# Antibody variants against an acyl-CoA thioester hydrolase

The target was an acyl-CoA thioester hydrolase from Arcobacteraceae.

Target sequence: MQIRVYYEDTDAGGVVYHANYLKYCERARSEFFFQAGLTPVIDDAHFVIRKMDCDFLKSAFFADMLDVTSRIEIINRASFVMIQEIKRNGEVLFRTRATLVLAKDGKPKKIDSNIKDLLQSLFAKIEQ

Starting antibody Fv, with its heavy and light chains each numbered sequentially: VH: QVQLVQSGAEVKKPGASVKVSCKASGYTFTSSKINWMRQAPGQGLEWMGWIDPRYGTTTYADKFQGRVTFTLDTSISTAYMELSRLRSDDTAVYYCARDGVPGGSRGYWGQGTLVTVSS VL: DVVMTQSPLSLPVTLGQPASISCRSSQSLEAINDINLLHWYLQKPGQSPQLLIYLNKFRVSGVPDRFSGSGSGTDFTLKISRVEAEDVGVYYCMQSLQQPFTFGQGTKLEIK

This is the structural model for those sequences.
Amino acid sequence: MQIRVYYEDTDAGGVVYHANYLKYCERARSEFFFQAGLTPVIDDAHFVIRKMDCDFLKSAFFADMLDVTSRIEIINRASFVMIQEIKRNGEVLFRTRATLVLAKDGKPKKIDSNIKDLLQSLFAKIEQ
Amino acid sequence: QVQLVQSGAEVKKPGASVKVSCKASGYTFTSSKINWMRQAPGQGLEWMGWIDPRYGTTTYADKFQGRVTFTLDTSISTAYMELSRLRSDDTAVYYCARDGVPGGSRGYWGQGTLVTVSS
Amino acid sequence: DVVMTQSPLSLPVTLGQPASISCRSSQSLEAINDINLLHWYLQKPGQSPQLLIYLNKFRVSGVPDRFSGSGSGTDFTLKISRVEAEDVGVYYCMQSLQQPFTFGQGTKLEIK
Repeated sequence: MQIRVYYEDTDAGGVVYHANYLKYCERARSEFFFQAGLTPVIDDAHFVIRKMDCDFLKSAFFADMLDVTSRIEIINRASFVMIQEIKRNGEVLFRTRATLVLAKDGKPKKIDSNIKDLLQSLFAKIEQ
Repeated sequence: QVQLVQSGAEVKKPGASVKVSCKASGYTFTSSKINWMRQAPGQGLEWMGWIDPRYGTTTYADKFQGRVTFTLDTSISTAYMELSRLRSDDTAVYYCARDGVPGGSRGYWGQGTLVTVSS
Repeated sequence: DVVMTQSPLSLPVTLGQPASISCRSSQSLEAINDINLLHWYLQKPGQSPQLLIYLNKFRVSGVPDRFSGSGSGTDFTLKISRVEAEDVGVYYCMQSLQQPFTFGQGTKLEIK
């Protein structure tokens, strides 16, 4: 997924504020659903980030065209792990390993075989 | 549990209007669009359009544009469908349905409201 | 409008035997990564339609695994591996790729 950096994402020097990398990653995850005519909601459950490990490797700047890649690393009974990278011309600027859960009414929802298959279909670059 | 309860059957004369209610419970009313479908006796299903309760925005299928109006009363979690200038071929069971699974599929349906248009 | 065409329109079956219902669309329903915006409904006698399968291949919670969807693009099939008495009713395919959302004309499944 490609994202243009706008002034609203930067400080006065045109440097992307680091929290916006997380927003770019969220947009990329959601866009897989939107492109399939879906929203990121499954049986009234929504995705919640439980944990993120982030590497801030290089700065992005105003007007940069960024490419956000997303892949599922593993799907567990009640969570799944996603690797996302933000690149400029093939160079990785930011990487995260995010653990996501489905939450319904404040409680975790199990990832049954149908949900697992849907996630794998949406993120077809599932790692080996 | 999700429920959609519709108003009762109606008999109307040609040229009249009908307003069908759909009261939702068991979920946050603004979280999903309400779709309206109809089914003429012995016939298949026809999508009429939807209303988004979050913003009050509507989409009408072209066939019904200008004759149908979707409205809401969010204070009582109720959607309404009003069809005007009724004709005998508007005789049908009218359904409300909310989206309930990915893909805009209509997972939760009301019980249906028979509207009969006869002279 | 996307035209949805089902066959057969009437399907008498023997209890315990398999059944198949075909649905063709006038244009591809494929979105991304082999996800197809095609859904299957069952309307049991005297009841509202109920969703069985969404996105061609995912069963709604509580739907028996004897129901499965297959196909892609313009050609889709609903299969029932062993028909039971509670499966009687009218089956509809529906597309949600393009407004107006449209249904097939229905397939009436009956026990002979």

All structures and binding outcomes here were computed, and none was checked by experiment.

Variant 1. The first variant combined heavy V101H/light I32L. In the starting parent, heavy Val101 in CDR-H3 only grazed target Asp43, while light Ile32 in CDR-L1 rested against target Gln35. Per the model, the pair probably did not alter affinity, and the parent was kept. The histidine stayed at the fringe of Asp43, and the leucine still leaned on Gln35, as might be expected when one aliphatic side chain replaces another of the same size.

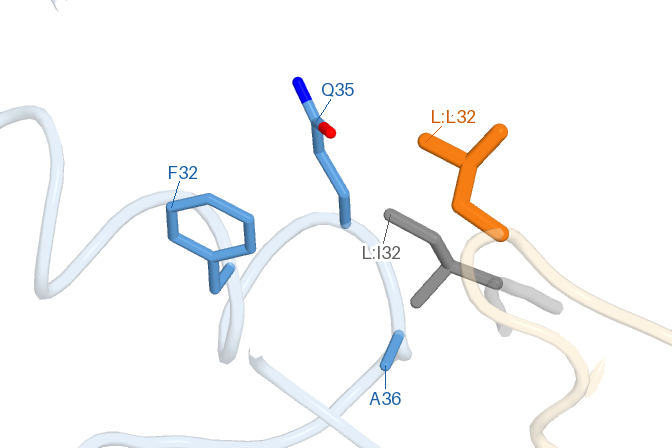
Light I32L, with the old side chain in gray, the new one in orange, and target Phe32, Gln35 and Ala36 in blue. In every panel, a dashed line is a polar contact in that particular model; a bond that most other predictions lack is treated as absent in the text.

Variant 2. Heavy G103S added a small polar side chain to a CDR-H3 glycine that brushed target Gly37 and Leu38. With this mutation, the predicted hold on the target was essentially unchanged, so the glycine stayed. Heavy Ser103 formed a backbone-to-backbone hydrogen bond with target Asp43, a reminder that an added bond need not improve an interface.

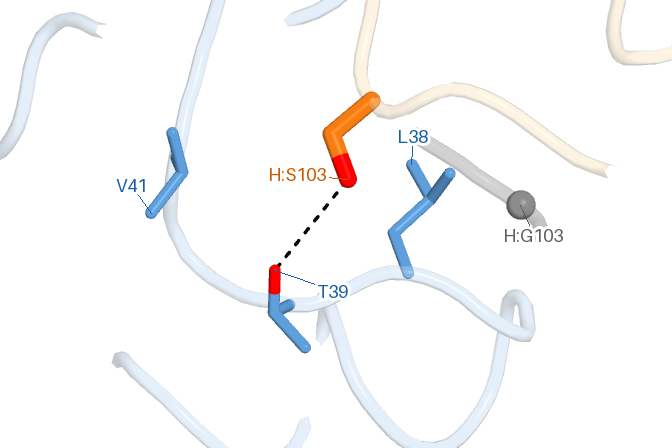
Heavy G103S near target Leu38, Thr39 and Val41, with the parent laid onto the variant's pose.

Variant 3. Light I32H put a polar imidazole ring in place of the isoleucine lying against target Gln35. The mutant looked like a step backward in predicted binding and was set aside. No reliable bound arrangement emerged, so the histidine's contacts could not be read. Since leucine had been tolerated, this spot on the target helix may have preferred an aliphatic partner.

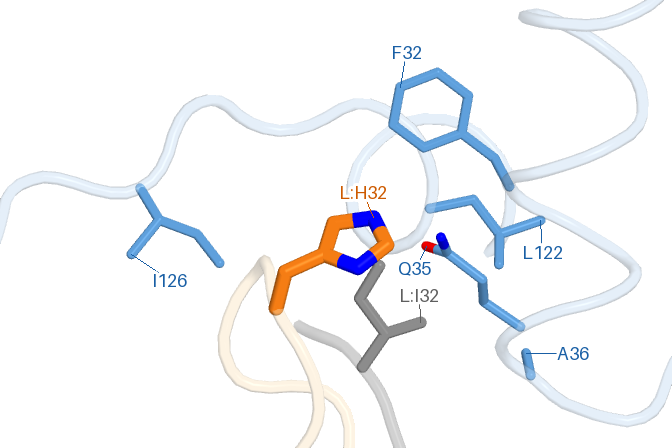
Light I32H with target Phe32, Gln35, Ala36, Leu122 and Ile126.

Variant 4. Light I32S exchanged the same isoleucine, the neighbor of target Gln35, for a short side chain bearing a hydroxyl. The mutation was expected to weaken the complex, and the parent stood. Again the antibody could not be placed with confidence. Two polar residues of different sizes had now fared poorly, which pointed to lost hydrophobic packing as the common cause.

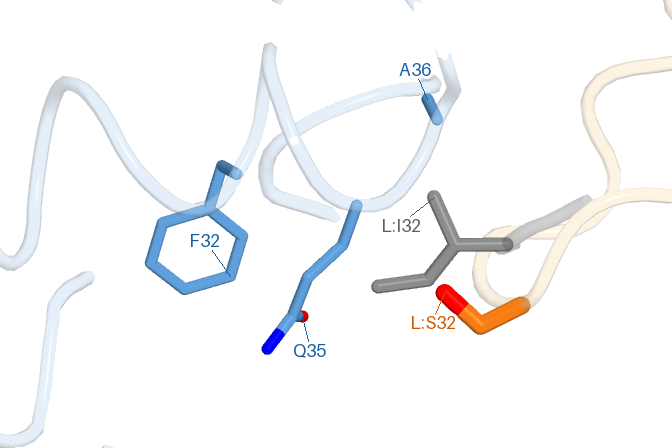
Light I32S beside target Phe32, Gln35 and Ala36.

Variant 5. Light F58Y added a hydroxyl to a CDR-L2 ring that lay across target Asn114, Asp117 and Leu118, all on one helix. Modelled binding improved, and this variant became the parent. Light Tyr58 preserved the packing and hydrogen-bonded to Asp117. Elsewhere, light Lys57 gained a salt bridge to that aspartate, heavy Ser31 bonded to target Asp44, and light Asn33 settled against target Ser121, although light Ile32 left target Gln35. Tyrosine probably suited the site because it offered the carboxylate a donor while keeping a ring over the leucine.

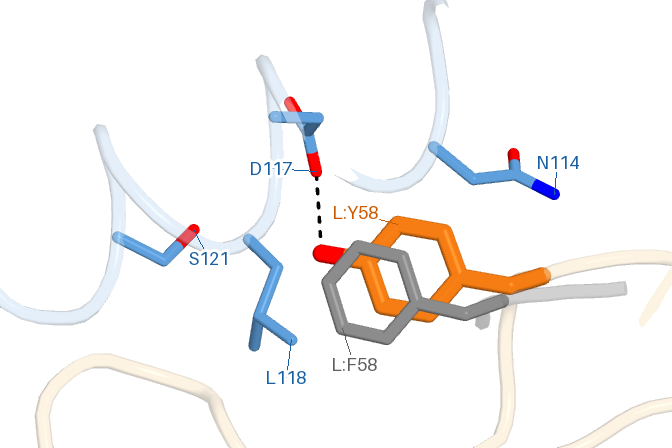
Light F58Y with target Asn114, Asp117, Leu118 and Ser121.

Variant 6. Light N33W introduced an indole into CDR-L1, where the asparagine had touched target Ser121 and hydrogen-bonded to the backbone of Ser121 and Leu122. According to the model, the mutation probably lowered affinity, and it was dropped. The tryptophan found no lasting contact with the target, and the bond from heavy Ser31 to target Asp44 also disappeared. A compact amide apparently reached backbone groups at the helix end that a bulky ring could not.

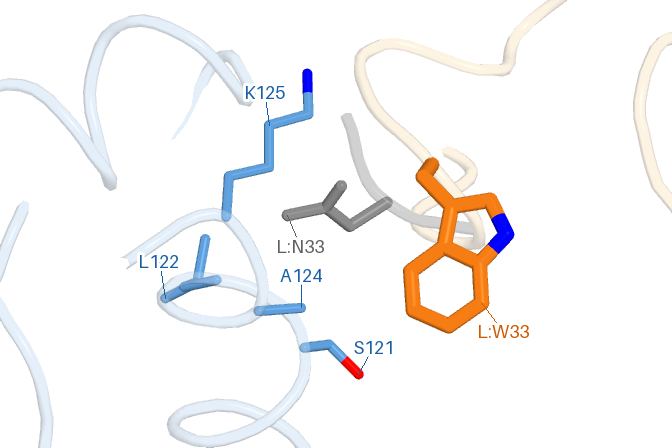
Light N33W near target Ser121, Leu122, Ala124 and Lys125.

Variant 7. Heavy Y108S removed the aromatic ring from a CDR-H3 residue that made only glancing contact with target Asp43. With serine there, the computed hold on the target loosened greatly, and the tyrosine was retained. The variant had no dependable docked structure. So faint an original contact did not explain so large a loss; the ring may instead have supported the loop or the pairing of the two antibody domains.

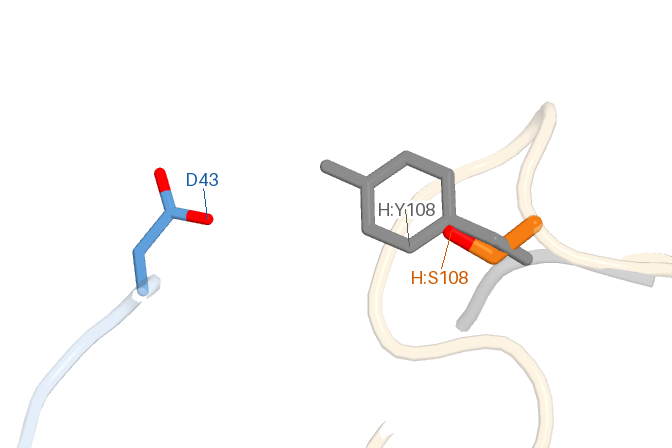
Heavy Y108S near target Asp43, with the variant laid onto the parent's pose.

Variant 8. Heavy R106L/light I32V changed CDR-H3 and CDR-L1 together. Heavy Arg106 had no persistent target contact, and light Ile32 by now rested on target Ala36. The double mutant looked like an improvement in predicted binding and became the parent. Light Val32 still met Ala36, while heavy Leu106, like the arginine, had no regular partner on the target. Heavy Ser31 lost its bond to target Asp44, and light Asn33 lost its packing on target Ser121 and its bond to the backbone of target Leu122. These contacts did not account for the gain, and neither mutation could be credited alone.

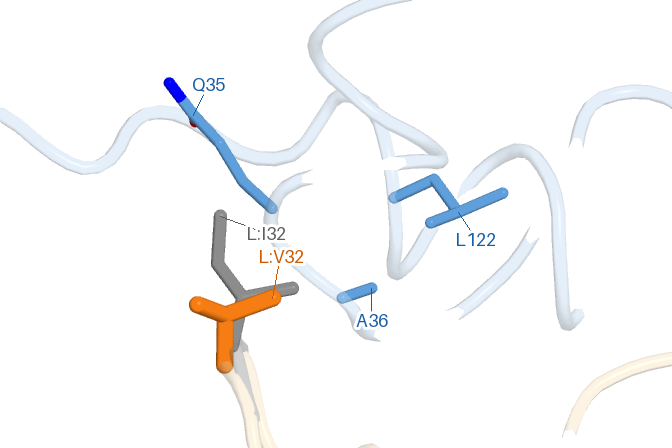
Light I32V with target Gln35, Ala36 and Leu122.

Variant 9. Heavy G103M placed a long, flexible side chain at the glycine that skimmed target Gly37 and Leu38. This was expected to weaken the complex, and it was not carried forward. The methionine reached target Thr39, and light Asn33 gained a bond to the backbone of target Ala124. However, heavy Gly100 lost its backbone bond with target Asp43, and heavy Pro102 came away from target Ile42. Because serine had been tolerated, the likelier problem was bulk displacing CDR-H3, rather than a strict need for glycine.

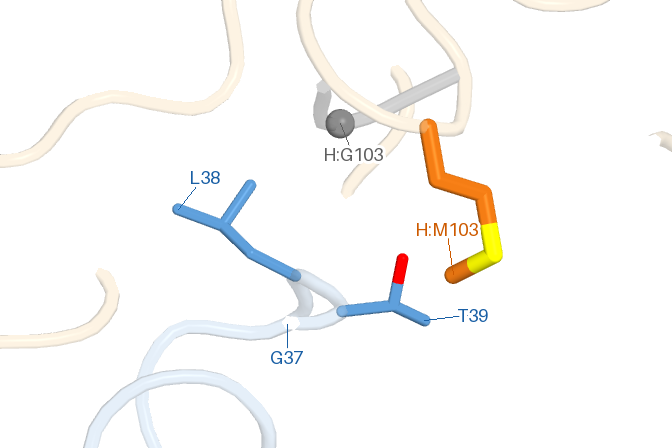
Heavy G103M beside target Gly37, Leu38 and Thr39.

Variant 10. Light I35W enlarged a CDR-L1 residue nestled against target Leu118, Ser121 and Leu122. Predicted binding suffered badly, so the isoleucine remained. The model gave no trustworthy placement for this variant. Isoleucine had probably filled the space beside the two leucines already, leaving too little room for a rigid indole.

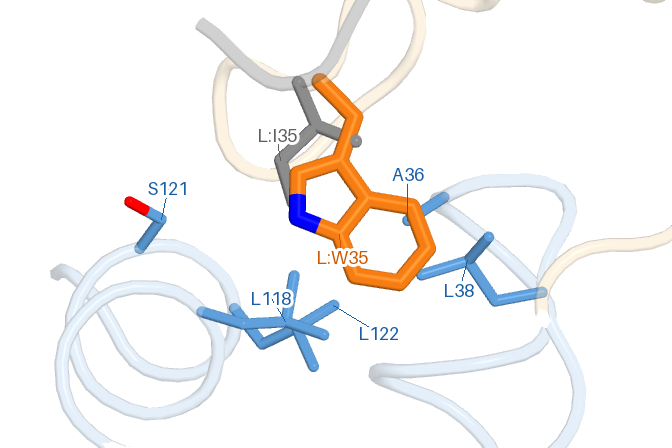
Light I35W among target Ala36, Leu38, Leu118, Ser121 and Leu122, with the variant laid onto the parent's pose.

Variant 11. Heavy P102V replaced a CDR-H3 proline that sat against target Leu38 and Ile42. Per the model, the mutation probably boosted affinity, and the variant took over as parent. Heavy Val102 kept the Leu38 contact, while neighboring heavy Val101 now packed against target Asp43 and shared a backbone hydrogen bond with it. Bonds to Asp43 from heavy Gly100 and Tyr108 were lost, and light Asn33 gained one to the backbone of target Ala124. Removing proline's ring constraint plausibly let the loop settle differently while preserving a hydrophobic contact.

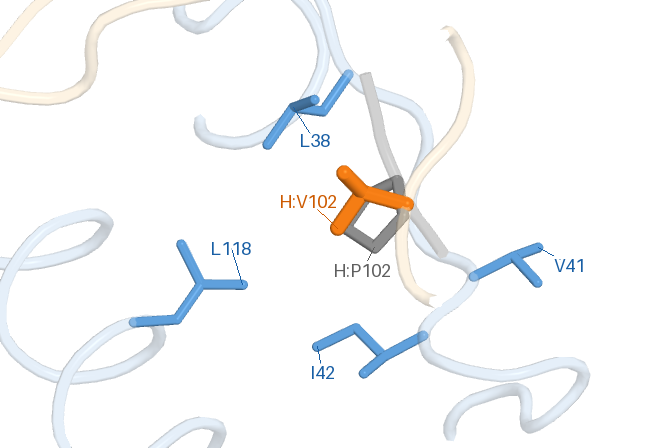
Heavy P102V with target Leu38, Val41, Ile42 and Leu118.

Variant 12. Heavy S31N swapped a hydroxyl for an amide in CDR-H1, where the serine now scarcely reached target Asp44. With asparagine, the modelled hold on the target was about the same, and the parent was kept. Heavy Asn31 was just as marginal a neighbor of Asp44, suggesting that this edge position contributed little with either residue.

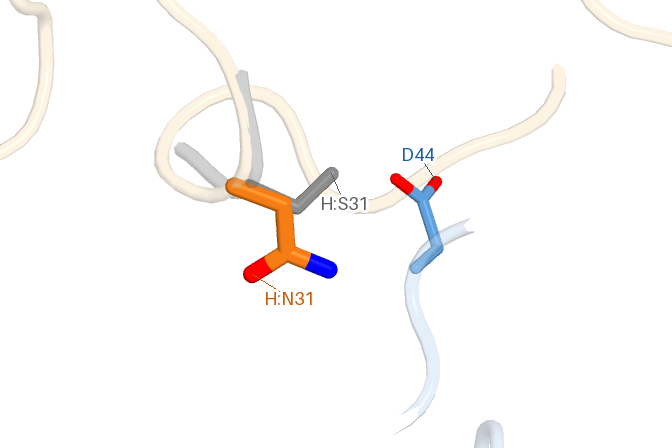
Heavy S31N near target Asp44.

Variant 13. Light R59Q removed a positive charge from a CDR-L2 residue whose backbone hydrogen-bonded to target Asn114. In the prediction the mutant looked like a wash, so the arginine stayed. Light Gln59 made the same bond. The side chain probably mattered little because the contact ran through the main chain.

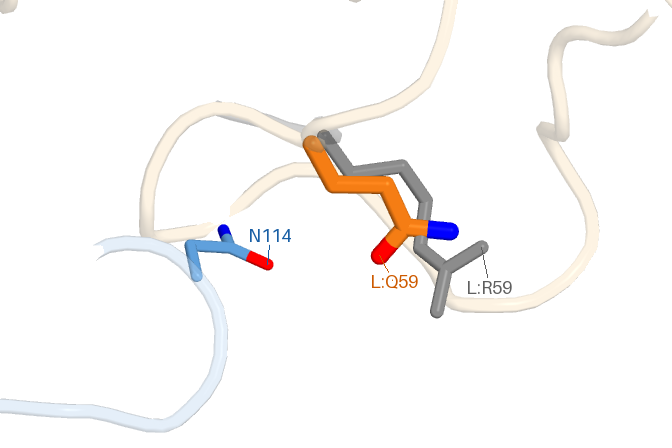
Light R59Q beside target Asn114.

Variant 14. Light K57A cut back the CDR-L2 lysine that formed a salt bridge with target Asp117. The complex was expected to be weaker, and the mutation was discarded. Alanine made no sustained target contact. Light Tyr58 also lost its bond to Asp117, as did light Asn33 its bond to the backbone of target Ala124. The lysine thus seemed both to supply a complementary charge and to steady other polar contacts.

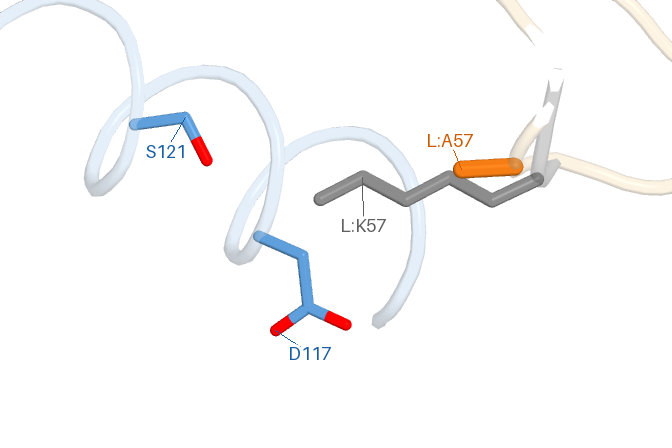
Light K57A with target Asp117 and Ser121.

Variant 15. Heavy T28S removed a methyl group from a CDR-H1 threonine that had no consistent contact with the target. Computed binding was essentially unaffected, and the parent stood. The serine did not engage the target either, so this conservative change probably fell outside the working interface.

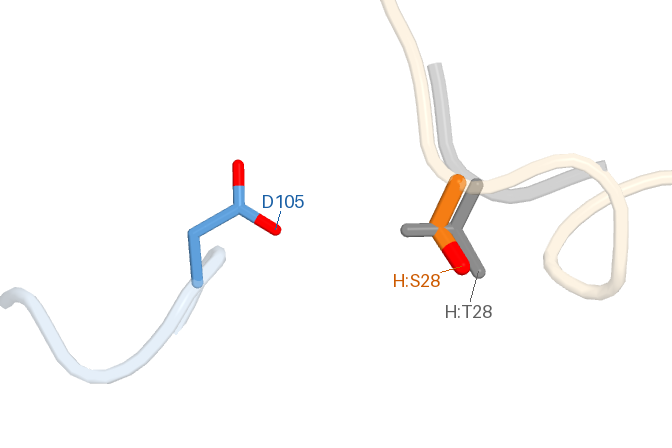
Heavy T28S with target Asp105.

The best design overall was variant 11, which carried heavy P102V/R106L and light I32V/F58Y. Its predicted binding was far better than that of the start, and its interface was modelled with confidence.

Final sequence: VH: QVQLVQSGAEVKKPGASVKVSCKASGYTFTSSKINWMRQAPGQGLEWMGWIDPRYGTTTYADKFQGRVTFTLDTSISTAYMELSRLRSDDTAVYYCARDGVVGGSLGYWGQGTLVTVSS VL: DVVMTQSPLSLPVTLGQPASISCRSSQSLEAVNDINLLHWYLQKPGQSPQLLIYLNKYRVSGVPDRFSGSGSGTDFTLKISRVEAEDVGVYYCMQSLQQPFTFGQGTKLEIK

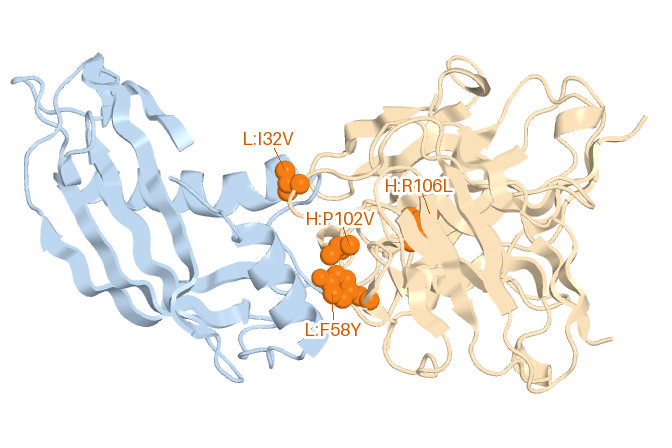
The whole final complex, with the target in pale blue, the antibody in pale orange, and side chains that differ from the start as orange spheres.

Taken together, the predictions favored modestly sized hydrophobic side chains over the target patch formed by Ala36, Leu38, Leu118 and Leu122. Light Ala31, Val32, Ile35 and Leu55 covered it along with heavy Val102, while light Leu37 rested on adjacent target Gly37. Around that patch, they favored matched polar partners: a positive charge at light 57 and an aromatic hydrogen-bond donor at light 58 for target Asp117, and a small amide at light 33 for the backbone near target Ser121. Heavy Arg98 paired with target Asp44, though it was never varied, and the backbones of heavy Val101 and light Arg59 bonded to target Asp43 and Asn114, respectively.

The predictions argued against polar residues at light 32, tryptophan at light 33 or 35, a long side chain at heavy 103, and trimming light Lys57. They also favored keeping the ring of heavy Tyr108, despite how little of the target it touched.